# Mutating a minibinder against the ribosomal silencing factor RsfS

The target was RsfS from Bacillota, a protein that binds the large ribosomal subunit and keeps it from joining the small one. The site covered part of a β-sheet, a neighbouring helical stretch and the loops around them, and it mixed aromatic and aliphatic side chains with several acidic ones.

Target sequence: MDKENYLEIAQIAVKAIDSKRGDDIEVIKVSDITVLTDYFVIATANSNTQLKAIADEVEYKLSEAGYEPHHIEGERSEWVCLDYAGCVIHILLKQQRGFYQIERLWEDGEKINIDDIIVKE

Starting minibinder, 70 residues: QRKKIEKIYKEFLKISKKVIKKAKKEDPKAYRQILRFKELAEKFVETGDGYETLKLHFNQFYEADLKPFQ

This is the structural model for those sequences.
């Protein structure tokens, strides 16, 4: 299992999220904190329609690159989790992200610089 | 859904009760993670939704922070 593949998955996910105008995108490397995954990706959607569009685009672009998910949770809800084993991707509505604050579990991880991937406005 | 979420929360509480004092003294990172996971898990119990997400995070938390105390 090659760690470069999971970073590539995270990078493709970030590009897909950004292309659908997802907000507050973070990538956290967690391989030093847990053995079950290497990267955590989290982003904010501003509507259920946008959340679905972002999740669909992420899955589409990753499938195009040859990656299929292990599991997808919450496809119709206000929180979608796309589990690609070594990379777990979370897309939440703004209110749900503020309520759960799931990124706090990974606060000690390494934030990955994604400025060169995201289109700044 | 809710019953499964509550089962994970109860298991977390049982394990964390055994180790929390030692973690506070000997492993500040594990202690912080126990507190953070407790706060997160309480939110899942409140909503009663997202069992598979909570399970994923619990499994990661268990392997990283709780298993070393067994």
């Amino acid at each position: 299992m090659d760690k470069e593949n999971y970073l590539e998955i995270a990078q493709i996910a970030v590009k897909a999220i950004d292309s659908k105008r997802g907000d507050d995108i973070e990538v956290i490397k967690v391989s030093d904190i847990t053995v079950l995954t290497d990267y955590f990706v989290i982003a904010t959607a501003n509507s259920n329609t946008q959340l679905k569009a972002i999740a669909d685009e992420v899955e589409y672009k990753l499938s195009e690159a040859g990656y299929e998910p292990h599991h997808i949770e919450g496809e119709r809800s206000e929180w979608v989790c796309l589990d690609y084993a070594g990379c777990v991707i979370h897309i939440l509505l703004k209110q749900q992200r503020g309520f759960y604050q799931i990124e706090r579990l990974w606060e000690d991880g390494e934030k990955i610089n994604i400025d060169d991937i995201i289109v700044k406005e | 859904q809710r019953k499964k979420i509550e089962k994970i929360y109860k298991e977390f509480l049982k394990i964390s009760k055994k180790v929390i004092k030692k973690a506070k003294k000997e492993d500040p990172k594990a202690y912080r993670q126990i507190l953070r996971f407790k706060e997160l898990a309480e939110k899942f119990v409140e909503t009663g939704d997202g069992y598979e997400t909570l399970k994923l995070h619990f499994n990661q938390f268990y392997e990283a922070d709780l298993k070393p105390f067994q």

All structures and binding effects here, however plausible, were predicted rather than measured.

The starting binder met the site with two helices. Helix 2 ran along the target from F99 to D108, while helix 3 crossed the sheet near target W79, V88 and F40 and reached the loop carrying T34 and L36. Each step mutated the working design, meaning the best one up to that point, and was judged against it.

## Step 1: K43V

The binder bearing K43V was predicted to stick to the target less well than the starting design. In helix 2, K43 had lain against target F99 and Y100 and hydrogen-bonded to the F99 backbone. The valine variant could not be placed reliably, so its contacts were unknown. A short, β-branched side chain probably lacked the reach to cover those rings, and valine also suits a helix poorly. Lysine stayed.

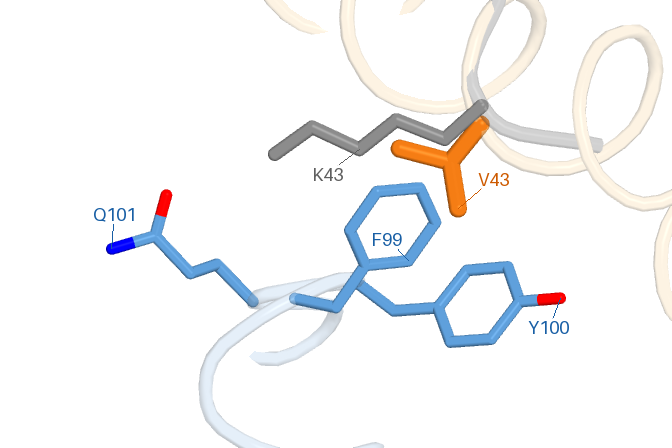
K43V laid onto the earlier design's pose near target F99, Y100 and Q101, with the old side chain gray, the new one orange and target residues blue. Here and below, any dashes link polar atoms that lie close in one sampled model; some don't hold up in repeat predictions, and the text doesn't count them.

## Step 2: K43Y + T47I + T53Y

The computed effect of K43Y + T47I + T53Y was a large reduction in binding, and the starting design stood. Besides replacing K43, this removed the hydroxyl of binder T47, which had hydrogen-bonded to target Y100, and put a large ring where T53 of helix 3 had met target W79. Crowding and lost hydrogen bonds were plausible causes, but there was no trustworthy model of the complex to check them against.

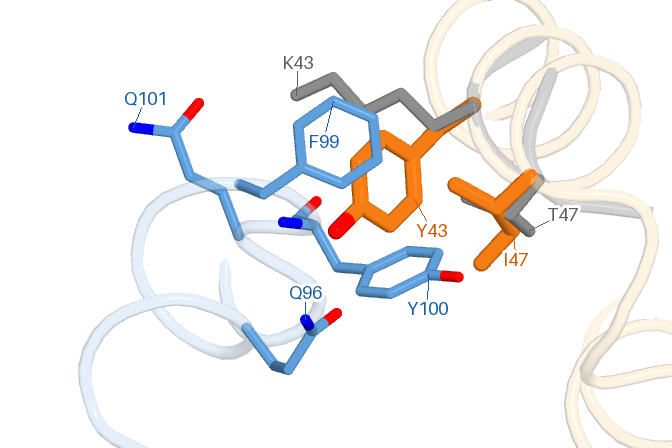
K43Y and T47I superimposed on the earlier design's pose, with target Q96, F99, Y100 and Q101.

## Step 3: Q33R + Q60S

The Q33R + Q60S mutant was expected to bind far more avidly than the starting design. Binder Q33, in helix 2, had hydrogen-bonded to the backbone of target L105. Arginine instead stretched across target I33, L105 and W106 and formed a salt bridge with D108, a good match for a hydrophobic patch with an acidic rim.

In helix 3, S60 gave up the glutamine's contact with target L36, stayed against W106 and gained a backbone hydrogen bond to T34. Nearby, binder R36 lost its own salt bridge to target D108. The two mutations were not tested apart, and both entered the working design.

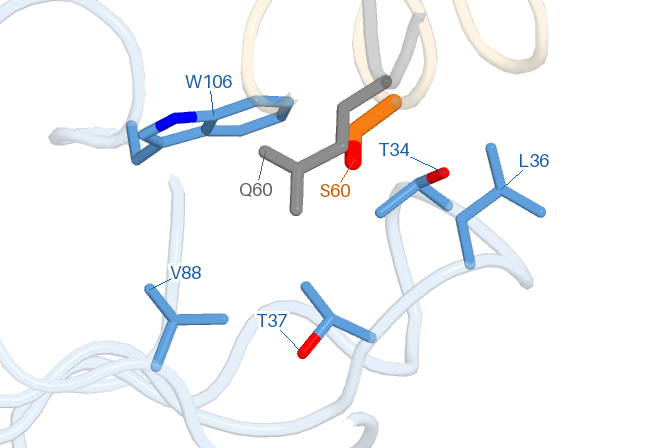
Q60S among target T34, L36, T37, V88 and W106.

## Step 4: R32K + F44S + N59I

With R32K + F44S + N59I, the binder ranked far below the working design in predicted binding. Binder R32 had paired with target D108, whereas lysine found no lasting partner. Binder F44 had rested against target W79 and Y100, which serine hardly reached. Position 59 only grazed target L36 as asparagine and made no stable contact as isoleucine. Losing both aromatic packing and a salt bridge probably explained the drop, and the set was discarded.

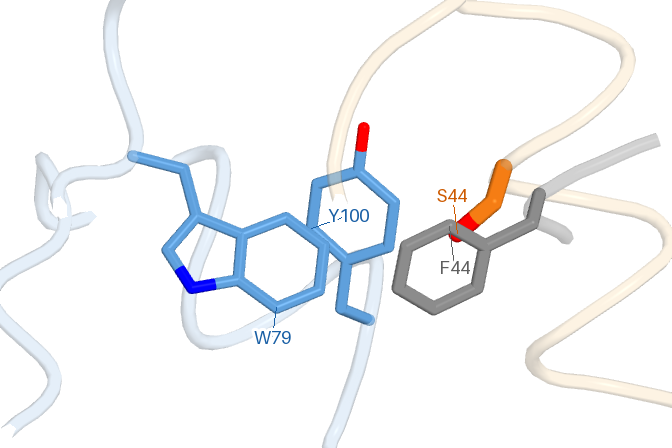
F44S beside target W79 and Y100.

## Step 5: F61V

The binder bearing F61V was predicted to hold the target better than the working design. In helix 3, F61 had touched target W106, while the smaller valine touched both L105 and W106. Binder H57 gained contact with the same pair, and binder T53 reached target C81. The phenyl ring may have been too bulky to let the helix settle closely. V61 was carried forward.

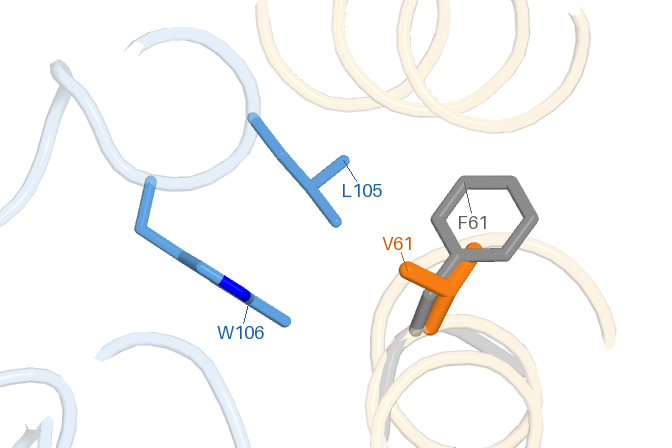
F61V next to target L105 and W106.

## Step 6: R36Q + E52Y + S60L

Judged against the working design, the modelled effect of R36Q + E52Y + S60L was an improvement in binding. Binder Q36 kept the arginine's contacts with target R104 and L105 without holding a positive charge beside R104. At the start of helix 3, E52 had sat against target H71 and E73, an acid next to an acid. Tyrosine preserved those contacts and the backbone hydrogen bond to E73, and reached on to hydrogen-bond with target D83.

Binder L60 traded the serine's bond to target T34 for a largely hydrophobic niche formed by L36, T37, F40 and W106. Each change made chemical sense, though their shares could not be separated. All three joined the working design.

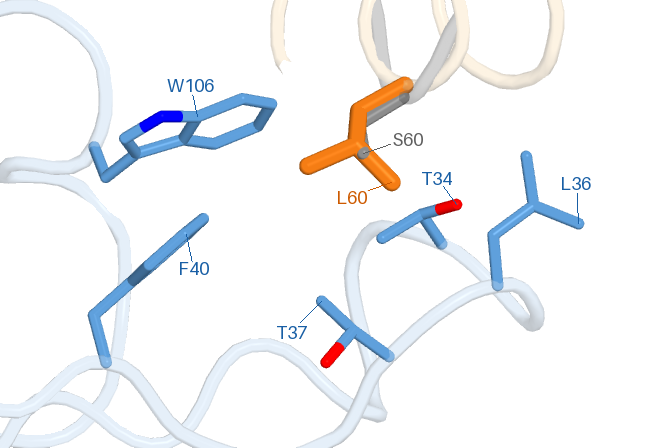
S60L with target T34, L36, T37, F40 and W106.

## Step 7: R32N + Y51A + T53W

The R32N + Y51A + T53W mutant was expected to bind far less avidly than the working design and was dropped. Binder R32 had formed salt bridges with target E107 and D108 and hydrogen bonds to the backbone of R104 and L105. Binder Y51 and T53 had both made backbone hydrogen bonds to target E73, and T53 also bonded to it through its side chain while lying against target W79. No dependable pose emerged for the mutant. Asparagine cannot form salt bridges, and tryptophan, like tyrosine earlier, may have been too large for position 53.

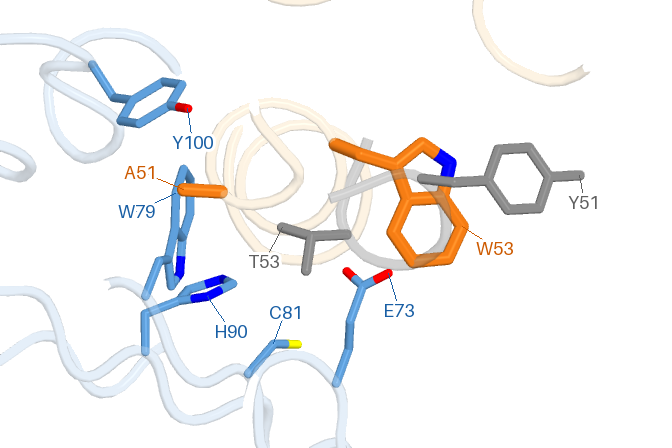
T53W and Y51A overlaid on the earlier design's pose, with target E73, W79, C81, H90 and Y100.

## Step 8: F37L + E46K + Y52L

With F37L + E46K + Y52L, predicted binding fell below that of the working design, so none was kept. Binder L37 still met target L105, and position 46 only brushed target F99 with either charge. The clearest change was at binder L52, which retained target H71 and E73 but lost D83, presumably for want of the tyrosine's length and hydroxyl.

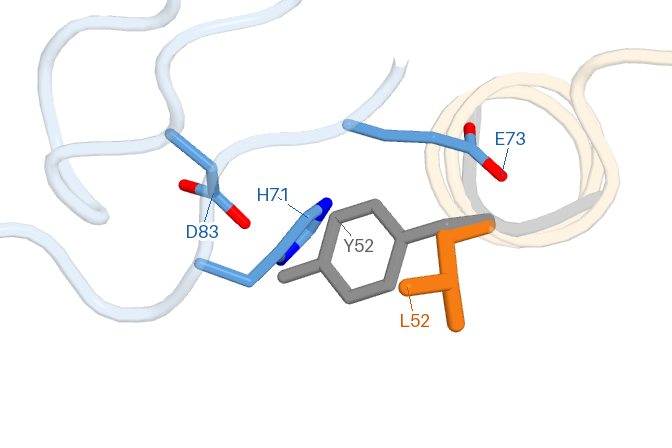
Y52L facing target H71, E73 and D83.

## Step 9: K43M + E46I

The binder bearing K43M + E46I was predicted to stick about as well as the working design, which stayed unchanged. Methionine lost the lysine's hydrogen bond to the target F99 backbone but still lay along F99 and Y100, and binder I46 made fuller contact with F99 than glutamate had. Set beside K43V, this suggested that a long, unbranched chain mattered more than charge at position 43, although I46 may have offset a loss.

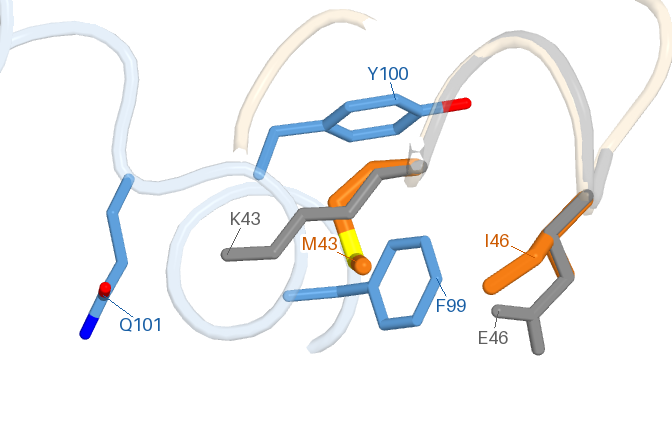
K43M and E46I near target F99, Y100 and Q101.

## Step 10: Q36R + H57L

The computed effect of Q36R + H57L was weaker binding than the working design's. Binder H57 had sat centrally in helix 3, surrounded by target F40, H90, I102, L105 and W106 and hydrogen-bonded to H90 and W106. Leucine touched only F40 and I102 and could make neither bond. Binder R36 gained a salt bridge to target E107 but again put like charge beside R104, and binder R32 lost its bonds to the target backbone. Either mutation could have contributed, and neither was retained.

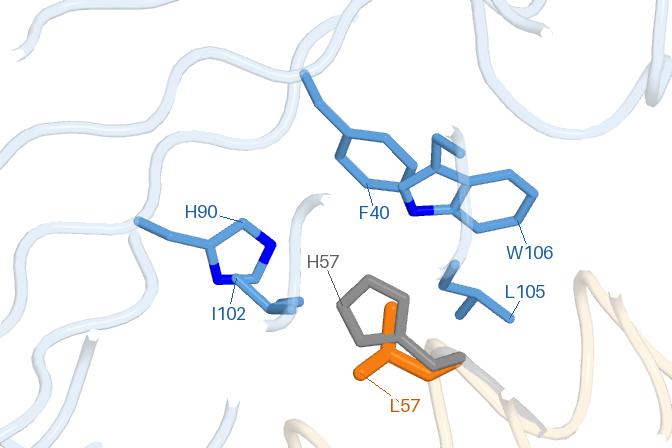
H57L among target F40, H90, I102, L105 and W106.

## Step 11: Y51T + Y52L + H57S

The Y51T + Y52L + H57S mutant was expected to bind far more weakly than the working design. Binder T51 kept the backbone hydrogen bond to target E73, which needs no particular side chain. However, binder L52 again lost target D83, and S57 only skimmed target I102 and L105, leaving the histidine's pocket largely empty. Weakening two anchors on one helix was the likely cause, and the variant was set aside.

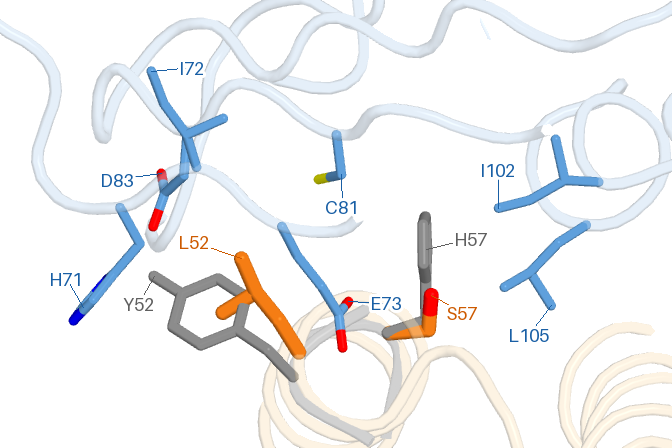
Y52L and H57S with target residues including H71, E73, D83, I102 and L105.

## Step 12: R33L + F44L + E46A

With R33L + F44L + E46A, the binder ranked far beneath the working design in modelled affinity and went no further. Binder L33 held on to target L105 but lost I33, W106 and the D108 salt bridge. Binder L44 kept target Y100 but lost W79, while A46 gave up only a marginal contact with target F99. Leucine was hydrophobic enough for both sites but apparently could not span them as arginine and phenylalanine had.

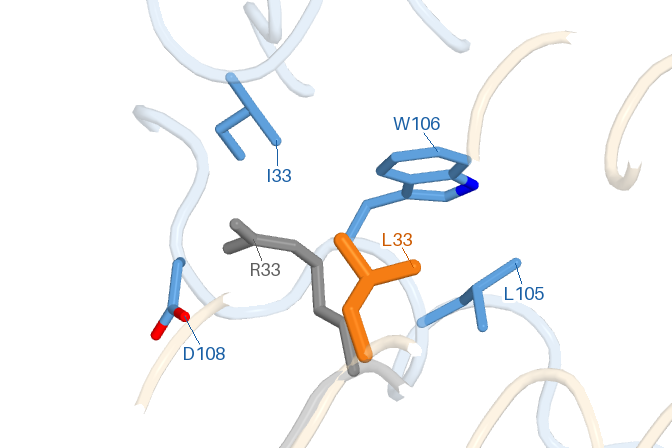
R33L beside target I33, L105, W106 and D108.

## Step 13: E39R + H57L

The binder bearing E39R + H57L was predicted to hold the target less well than the working design and was not kept. In helix 2, E39 had by now only a glancing contact with target R104, and arginine made no persistent one. Binder L57 again met target F40 and I102 but lost the hydrogen bonds to H90 and W106. A second decline involving H57L pointed to the histidine's value, though the mutation was never tested alone.

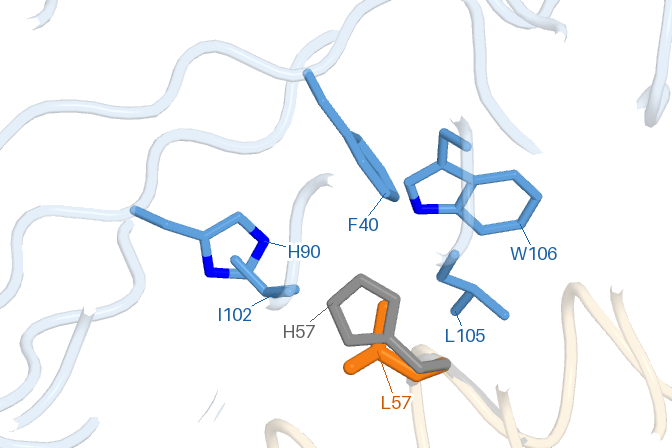
H57L in the pocket of target F40, H90, I102, L105 and W106.

## Step 14: F37V + K43L + E46Y

The predicted effect of F37V + K43L + E46Y was a large loss of binding, leaving the working design in place. Binder V37 still touched target L105, and binder L43 still met target F99 and Y100, though without the backbone hydrogen bond. Binder Y46 lost the glutamate's faint contact with F99. Some contacts of binder R32, R33 and Q36 also disappeared, perhaps because helix 2 shifted, but the contacts did not fully explain so large a drop.

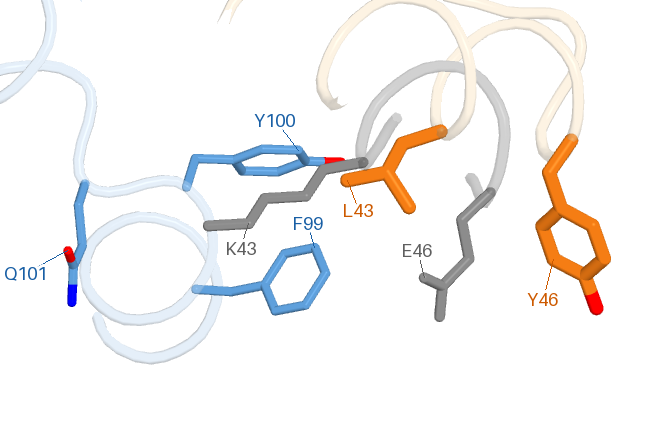
K43L and E46Y next to target F99, Y100 and Q101.

## Step 15: F37I + Y52A

The F37I + Y52A mutant was expected to bind far less tightly than the working design and was discarded. Binder A52 stayed against target H71 and E73 but could not reach D83. Binder I37 kept the contact with target L105, yet binder K29, R32 and R33 each lost an interaction. The missing D83 bond probably mattered, and a β-branched residue at 37 may also have seated helix 2 less well than phenylalanine.

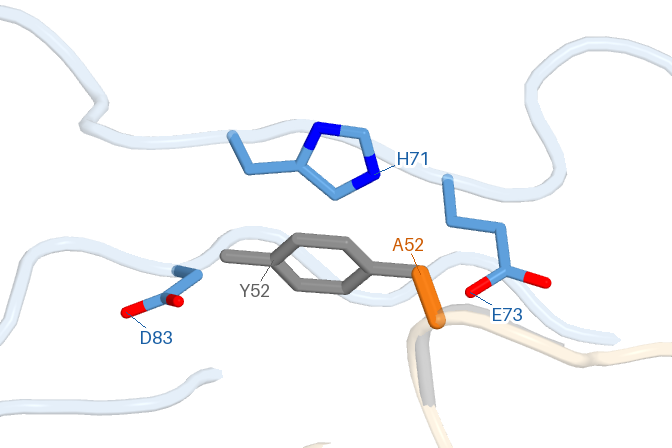
Y52A opposite target H71, E73 and D83.

## Step 16: G50I + Y52H

With G50I + Y52H, the binder ranked far below the working design in computed binding, and neither mutation was adopted. The local contacts gave little reason: binder H52 kept a hydrogen bond to target D83, though it no longer nestled against it, and I50 met target E73 and W79 where glycine had scarcely touched E73. Position 50 lay in the loop between helices 2 and 3, so isoleucine may have strained a turn suited to glycine. Binder K29, R32 and R33 again lost contacts.

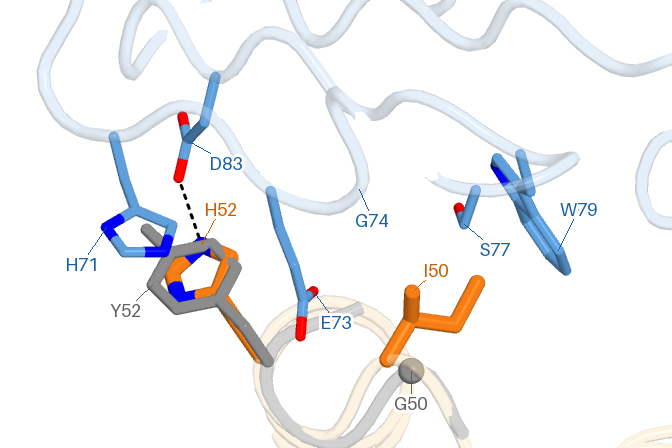
Y52H and G50I with target H71, E73, G74, S77, W79 and D83.

## The final design

The best design was the one from step 6, predicted to bind far better than the start and modelled with a confident interface. It carried Q33R + R36Q + E52Y + Q60L + F61V, with position 60 having passed through serine.

Final sequence: QRKKIEKIYKEFLKISKKVIKKAKKEDPKAYRRILQFKELAEKFVETGDGYYTLKLHFNLVYEADLKPFQ

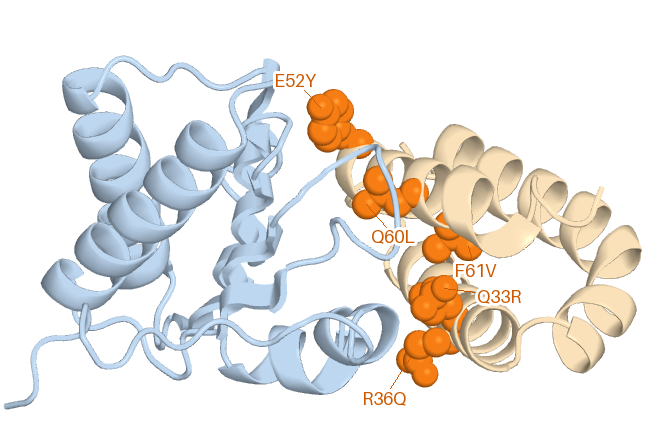
The whole final complex, with the target pale blue, the binder pale orange and side chains that differ from the start as orange spheres.

## What RsfS wants from a binder

On helix 2, the predictions favored arginines at 32 and 33 facing the target's acidic E107 and D108, and neutral glutamine at 36 beside target R104. They favored phenylalanines at 37, against target L105, and at 44, spanning target W79 and Y100. A long, unbranched residue at 43 suited target F99 and Y100, with binder L40 and T47 completing that patch.

On helix 3, they favored tyrosine at 52 reaching target D83, a small polar threonine at 53, and histidine at 57 bonding to target H90 and W106. Leucine at 60 and compact valine at 61 covered the hydrophobic surface around target W106.

The predictions disfavored variants with smaller residues at 37, 44 or 52, branched ones at 43, large rings at 53 or 61, or the loss of binder G50, H57 or either arginine. Only K43V and F61V were tested singly, so the other preferences remained inferences from combined mutations and modelled contacts.